# A nanobody against an Oleidesulfovibrio response regulator receiver protein

The starting design was a nanobody of 121 residues, modelled with all three of its binding loops (CDR1, CDR2 and CDR3) against a mostly helical patch on a response regulator receiver protein from Oleidesulfovibrio. All structures and binding effects described here were computed, and none was measured.

Target sequence: MATILIADDDPVTRTTLSIMLEDEDHEVYEAADSAETLDLLETTEPHVVFMDMVLPDCEAGEGITRVRRAAPAVTIIAMTGQPDTARFSAMARDAGCKECLIKPFEKNRVLALTRKVLAARGHKV

Starting design: QVQLQESGGGLEQPGGSLRLSCATSGVTLRFALSGWYRQAPGKQRELVATFFHNGRTDYADFVEGRFTISRDNAKNTVYLQMNGLRPEDTAVYYCHAVYVDSETFIPSHYWGQGTQVTVSS

Residues are numbered sequentially along each chain, without an antibody numbering scheme. In the binder's CDR1, A32 rested on target T15, and L33 on target P11 and V12. In CDR2, F52 lay against target P11, while H53 covered target T15 and I19 and hydrogen-bonded to target E22. Binder R56 made a hydrogen bond to the backbone of target E30 and a salt bridge with target E36. In CDR3, V98 and P107 met target V12, and F105 lay across target T16, M20 and K107.

Each step made one or two swaps in the working design, meaning the best binder predicted up to that point.

## The CDR3 loop and the polar edge of CDR2

Step 1 swapped A to K at position 32 and F to L at position 105, and the calculation disfavored the pair. No reliable binding arrangement emerged, so the new contacts were unknown. Leucine may have covered target T16, M20 and K107 less fully than the ring did, or lysine may have crowded target T15.

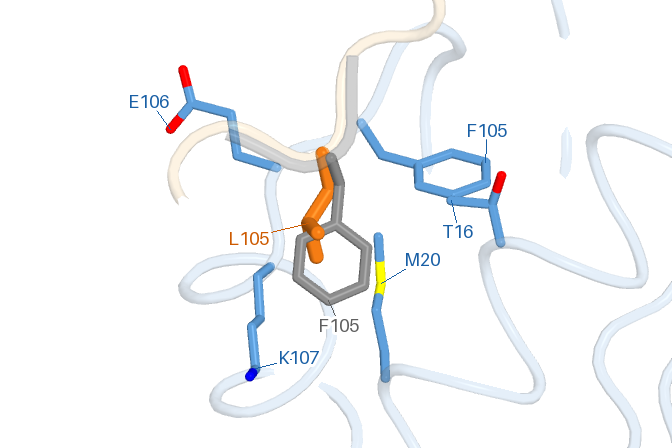
F to L at binder position 105, with the old side chain in gray, the new one in orange, and target T16, M20, F105, E106 and K107 in blue. In every panel, a dashed line is a polar contact in that particular model; the text counts only contacts that most of the models share.

Step 2 combined R to Y at position 56 with E to K at position 103, giving a poorer predicted binder. It could not be placed on the target with confidence. Tyrosine lacks the charge that had paired binder R56 with target E36, whereas binder E103 had only grazed target K107.

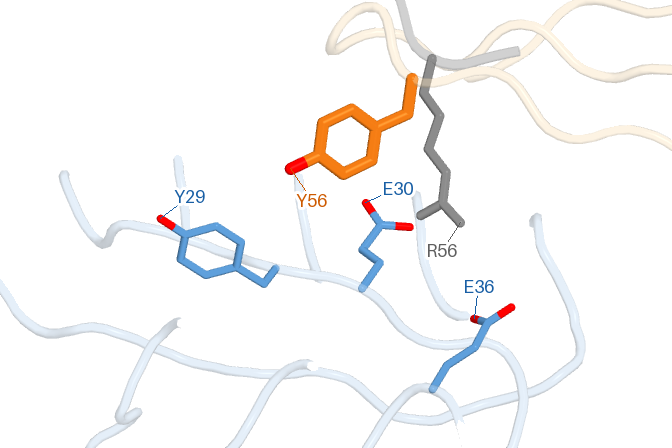
R to Y at binder position 56, with target Y29, E30 and E36.

In step 3, N to F at position 54 and R to H at position 56 were together disfavored. The placement was again uncertain. Histidine is shorter than arginine and usually neutral, so it probably could not keep the salt bridge. The other swap put a large hydrophobic ring where asparagine had brushed the acidic target E30, and either change could have been responsible.

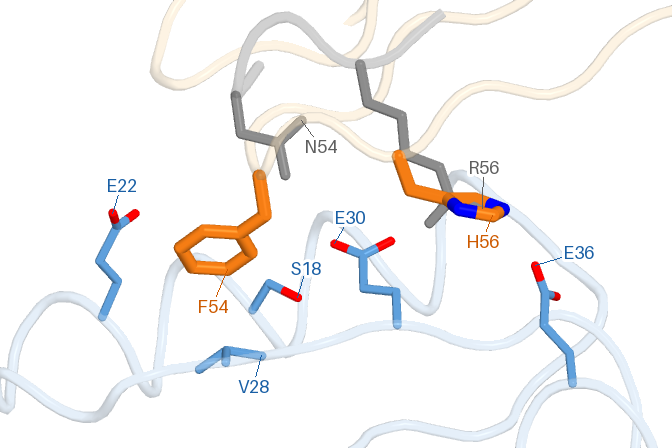
N to F at binder position 54 and R to H at position 56, with target S18, E22, V28, E30 and E36.

Step 4 tried L to I at position 33 and F to Q at position 105, and predicted binding was poorer. No dependable model of the complex resulted. Both original residues had made nonpolar contacts. Isoleucine branches closer to the backbone and may have fitted target P11 and V12 less well, while polar glutamine may have been a poor partner for target M20.

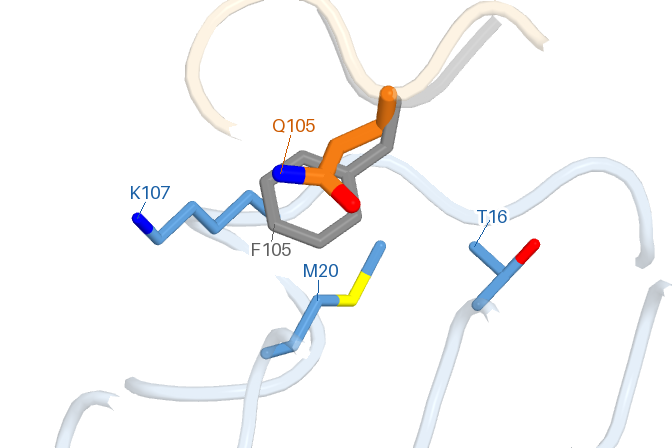
F to Q at binder position 105, with target T16, M20 and K107.

Step 5 paired E to L at position 103 with F to L at position 105 and was disfavored. Its contacts could not be assigned reliably. Every variant lacking binder F105 had now fared worse, which suggested that the aromatic ring mattered, although a second swap had always accompanied its loss.

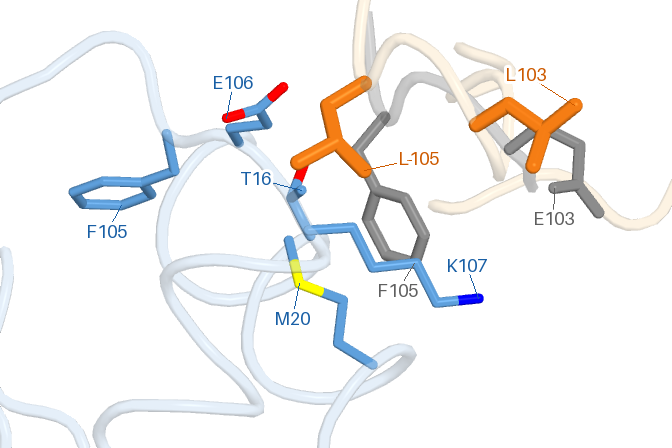
E to L at binder position 103 and F to L at position 105, with target T16, M20, F105, E106 and K107.

Step 6 changed only H to Q at position 53 and produced a poorer predicted binder. There was no trustworthy structure to inspect, but the loss belonged to this one swap. Glutamine can also donate a hydrogen bond, so histidine's advantage probably lay in its flat ring, which could rest on target T15 and I19 while reaching target E22.

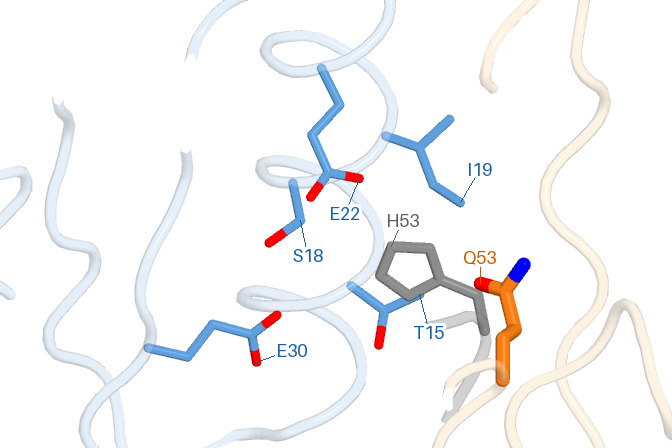
H to Q at binder position 53, with target T15, S18, I19, E22 and E30.

Step 7 made the swaps L to G at position 33 and R to S at position 56, which the calculation disfavored. The binder found no well-defined position. Glycine removed the side chain that had covered target P11 and V12, and serine had neither the reach nor the charge of arginine, so both were plausible causes.

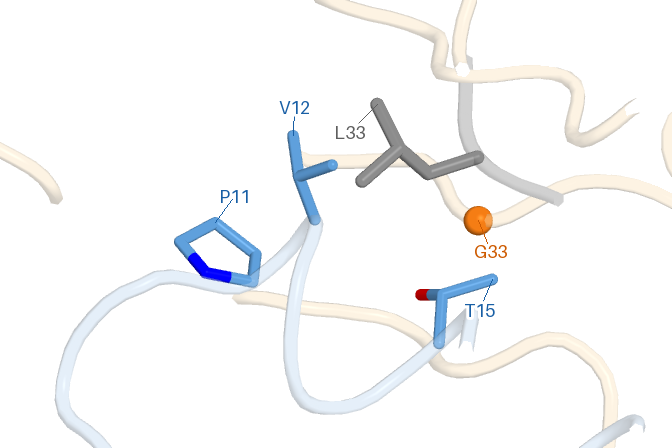
L to G at binder position 33, with target P11, V12 and T15.

Step 8 tested E to K at position 103 alone, and predicted binding was essentially unchanged. The glutamate's faint contact with target K107 gave way to no lasting contact at all. That a charge reversal mattered so little here pointed to position 56 as the likelier source of the loss in step 2. The starting sequence remained the working design.

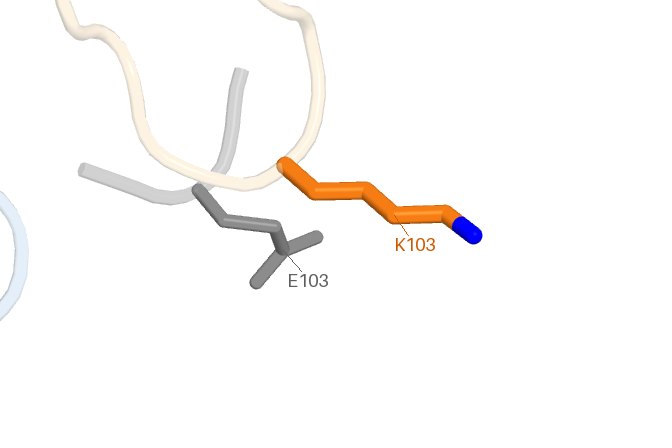
E to K at binder position 103, with no target residue near enough to be drawn.

## The surface around target P11, R14 and E30

Step 9 introduced D to E at position 58 and S to V at position 108, and the calculation favored them. Neither original residue had engaged the target consistently. Binder E58 now formed a salt bridge with target R14, presumably because one extra methylene brought its charge within reach. Binder V108 still made no regular contact, so the bridge was the more obvious explanation, though it was not tested separately. Both swaps entered the working design.

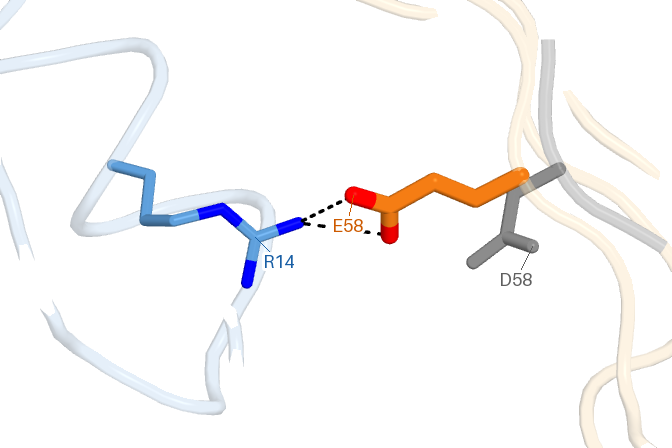
D to E at binder position 58, with target R14.

Step 10 swapped L to S at position 29 and F to K at position 52, yielding a far better predicted binder. Position 29 had no lasting contact before or after. At position 52, a ring resting on target P11 gave way to a lysine that lay along target T15, hydrogen-bonded to it and formed a salt bridge with target E30. The lysine also came near the like charge of target R14, a repulsion that the nearby acidic groups may have offset.

Other contacts shifted too. Binder R30 gained a salt bridge with target D23, and binder L33 and H53 gained packing against target T15 relative to the preceding model. Binder R56 lost a salt bridge it had by then formed with target E30, but also moved clear of target R14. The lysine seemed the likelier driver, although an indirect effect of S29 on CDR1 could not be excluded. Both swaps were carried forward.

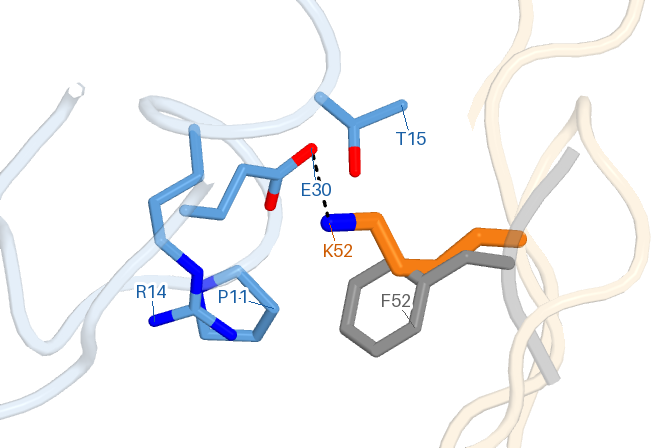
F to K at binder position 52, with target P11, R14, T15 and E30.

In step 11, K to R at position 52 was strongly disfavored. Arginine kept the contacts with target T15 and E30, so local interactions did not explain the drop. Elsewhere, binder R30 lost its bridge to target D23, and binder L33 and H53 came away from target T15. New contacts from binder T50 to target P11 and from binder V100 to target I19 did not compensate. The bulkier arginine tip may have shifted how the loops sat, despite carrying the same charge.

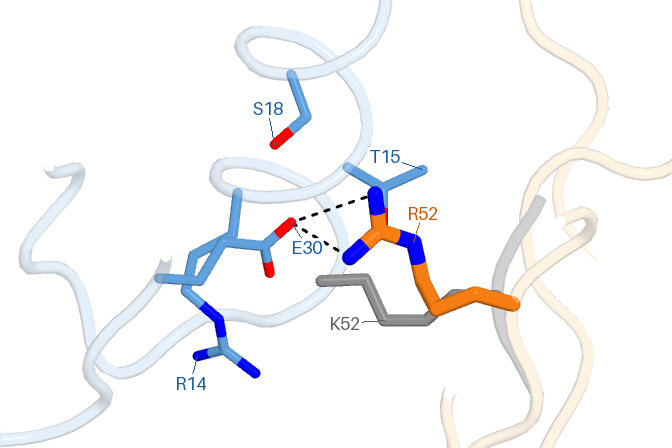
K to R at binder position 52, with target R14, T15, S18 and E30.

Step 12 combined E to Y at position 58 with T to E at position 104 and gave a much poorer predicted binder. Tyrosine traded the salt bridge with target R14 for packing against target A32, and position 104 lost its light touch on target K107. Binder T50 gained contact with target P11, but binder R30 parted from target D23 and binder L33 from target T15. The lost salt bridges offered a plausible reason, though the two swaps could not be separated.

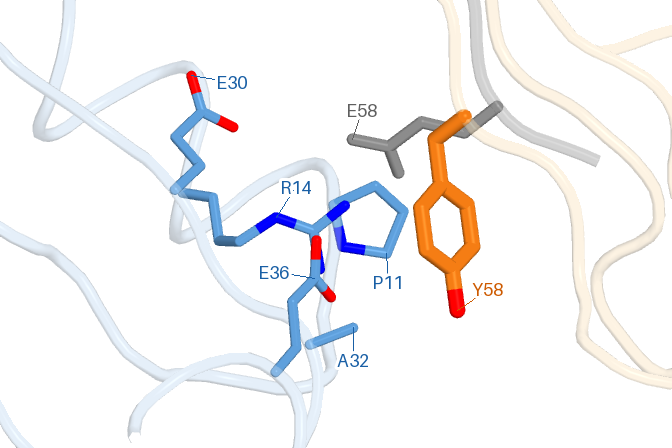
E to Y at binder position 58, with target P11, R14, E30, A32 and E36.

Step 13 tried L to E at position 33 and T to K at position 50, and the calculation heavily disfavored the result. No convincing complex was obtained. Binder L33 had covered target P11, V12 and T15, with binder T50 just reaching that proline. Burying charges against this largely nonpolar patch would probably have been costly.

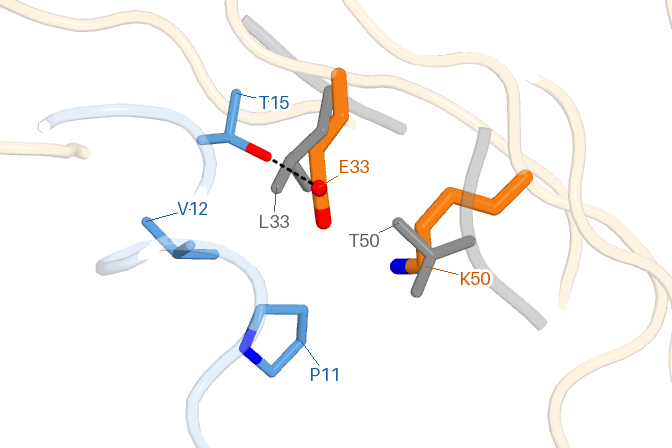
L to E at binder position 33 and T to K at position 50, with target P11, V12 and T15.

## The helix face around target T16, I19 and D23

Step 14 changed V to S at position 100 and made a far poorer predicted binder. Both side chains only skimmed target T16, so the contacts did not account for the size of the loss. One possibility was that this position needed nonpolar bulk to exclude water or support CDR3.

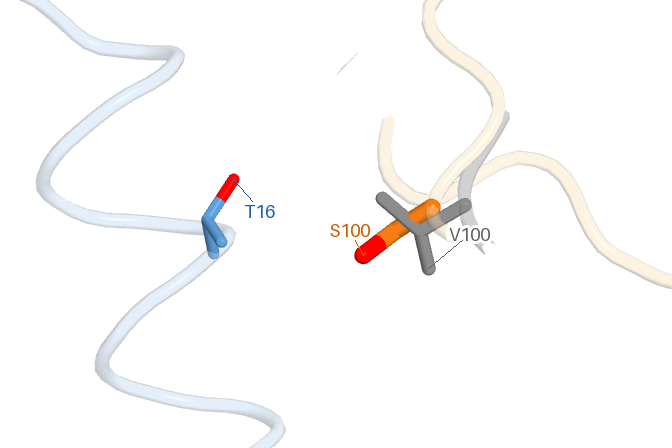
V to S at binder position 100, with target T16.

Step 15 changed V to L at position 100, which the calculation favored. The longer leucine settled against target T16 and I19, and binder T104 and I106 both gained contact with target E106. Serine, valine and leucine thus formed a series in which predicted binding rose with hydrophobic reach, as though a gap were being filled. L100 joined the working design.

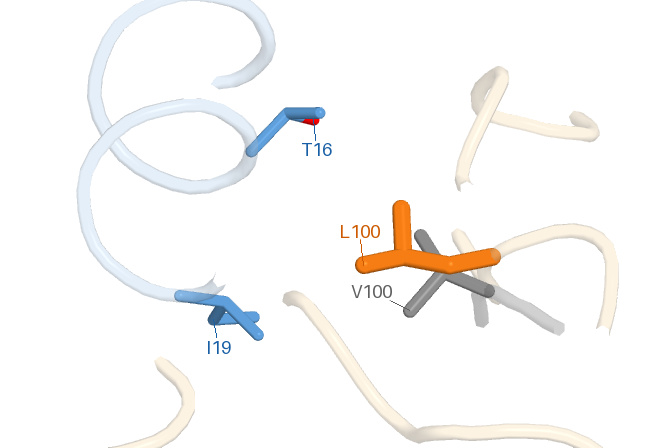
V to L at binder position 100, with target T16 and I19.

Step 16 paired R to S at position 30 with A to K at position 32, and the outcome was a poorer predicted binder. Serine gave up the salt bridge with target D23. Lysine leaned on target I19, which alanine had scarcely reached, but binder H53 lost its packing on target T15 and its hydrogen bond to target E22. The added contact apparently did not repay those losses.

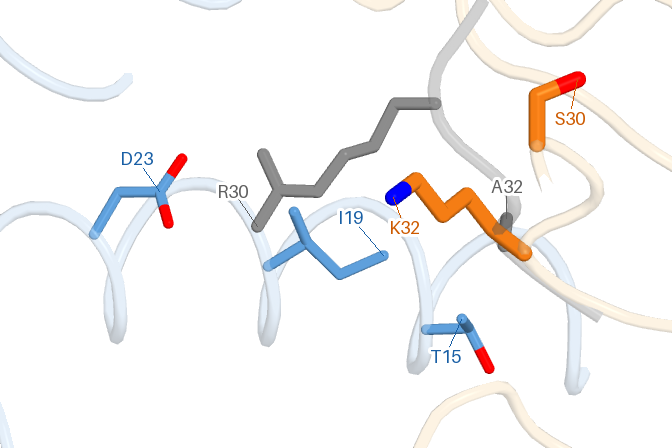
R to S at binder position 30 and A to K at position 32, with target T15, I19 and D23.

Step 17 swapped H to Y at position 53 and L to V at position 100, a combination that was strongly disfavored. Tyrosine preserved the contacts with target T15, I19 and E22. Valine withdrew from target I19 and only grazed target T16, and binder T104 lost its packing on target E106. Undoing step 15 probably explained part of the drop, while any cost from tyrosine was not apparent in its contacts.

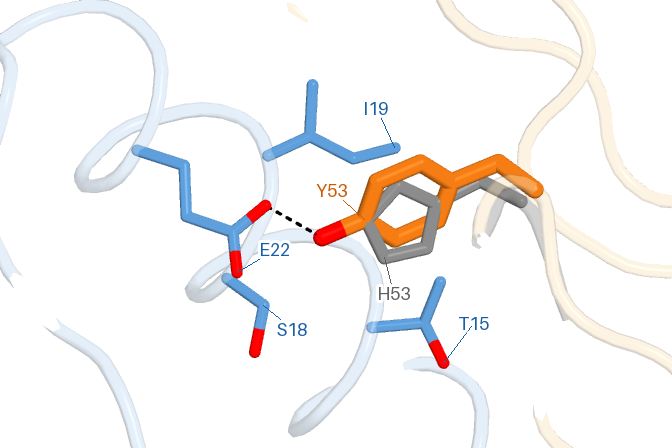
H to Y at binder position 53, with target T15, S18, I19 and E22.

## The whole interface

The best design was the one from step 15, a far better predicted binder than the start, with a confidently modelled interface. It carried L to S at position 29, F to K at position 52, D to E at position 58, V to L at position 100 and S to V at position 108.

Final design: QVQLQESGGGLEQPGGSLRLSCATSGVTSRFALSGWYRQAPGKQRELVATFKHNGRTEYADFVEGRFTISRDNAKNTVYLQMNGLRPEDTAVYYCHAVYLDSETFIPVHYWGQGTQVTVSS

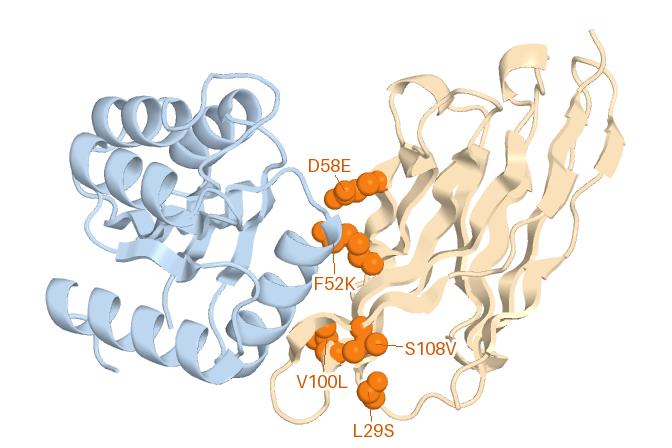
The final complex, with the target in pale blue, the binder in pale orange and the side chains that differ from the start as orange spheres.

The predictions favored a nonpolar center laid along the target helix. Binder L33 covered target P11, V12 and T15, with binder V98, P107 and H109 also gathered around that valine. Leucine at binder position 100 reached target T16 and I19, and the aromatic binder F105 spanned target I19, M20 and K107. Beside it, binder T104 and I106 met target E106, and T104 shared a backbone hydrogen bond with target K107.

Around that center, the predictions favored polar partners of suitable length and shape: binder K52 for target E30, binder E58 for target R14, binder R30 for target D23 and the ring of binder H53 for target E22. Binder position 103 tolerated a charge reversal. The calculation disfavored arginine at position 52, glutamine at 53 and a small polar residue at 100. On the less certain evidence of paired swaps, it also argued against replacing binder L33, R56 or F105, giving up the salt bridges at positions 30 and 58, or pressing charges against target P11 and V12.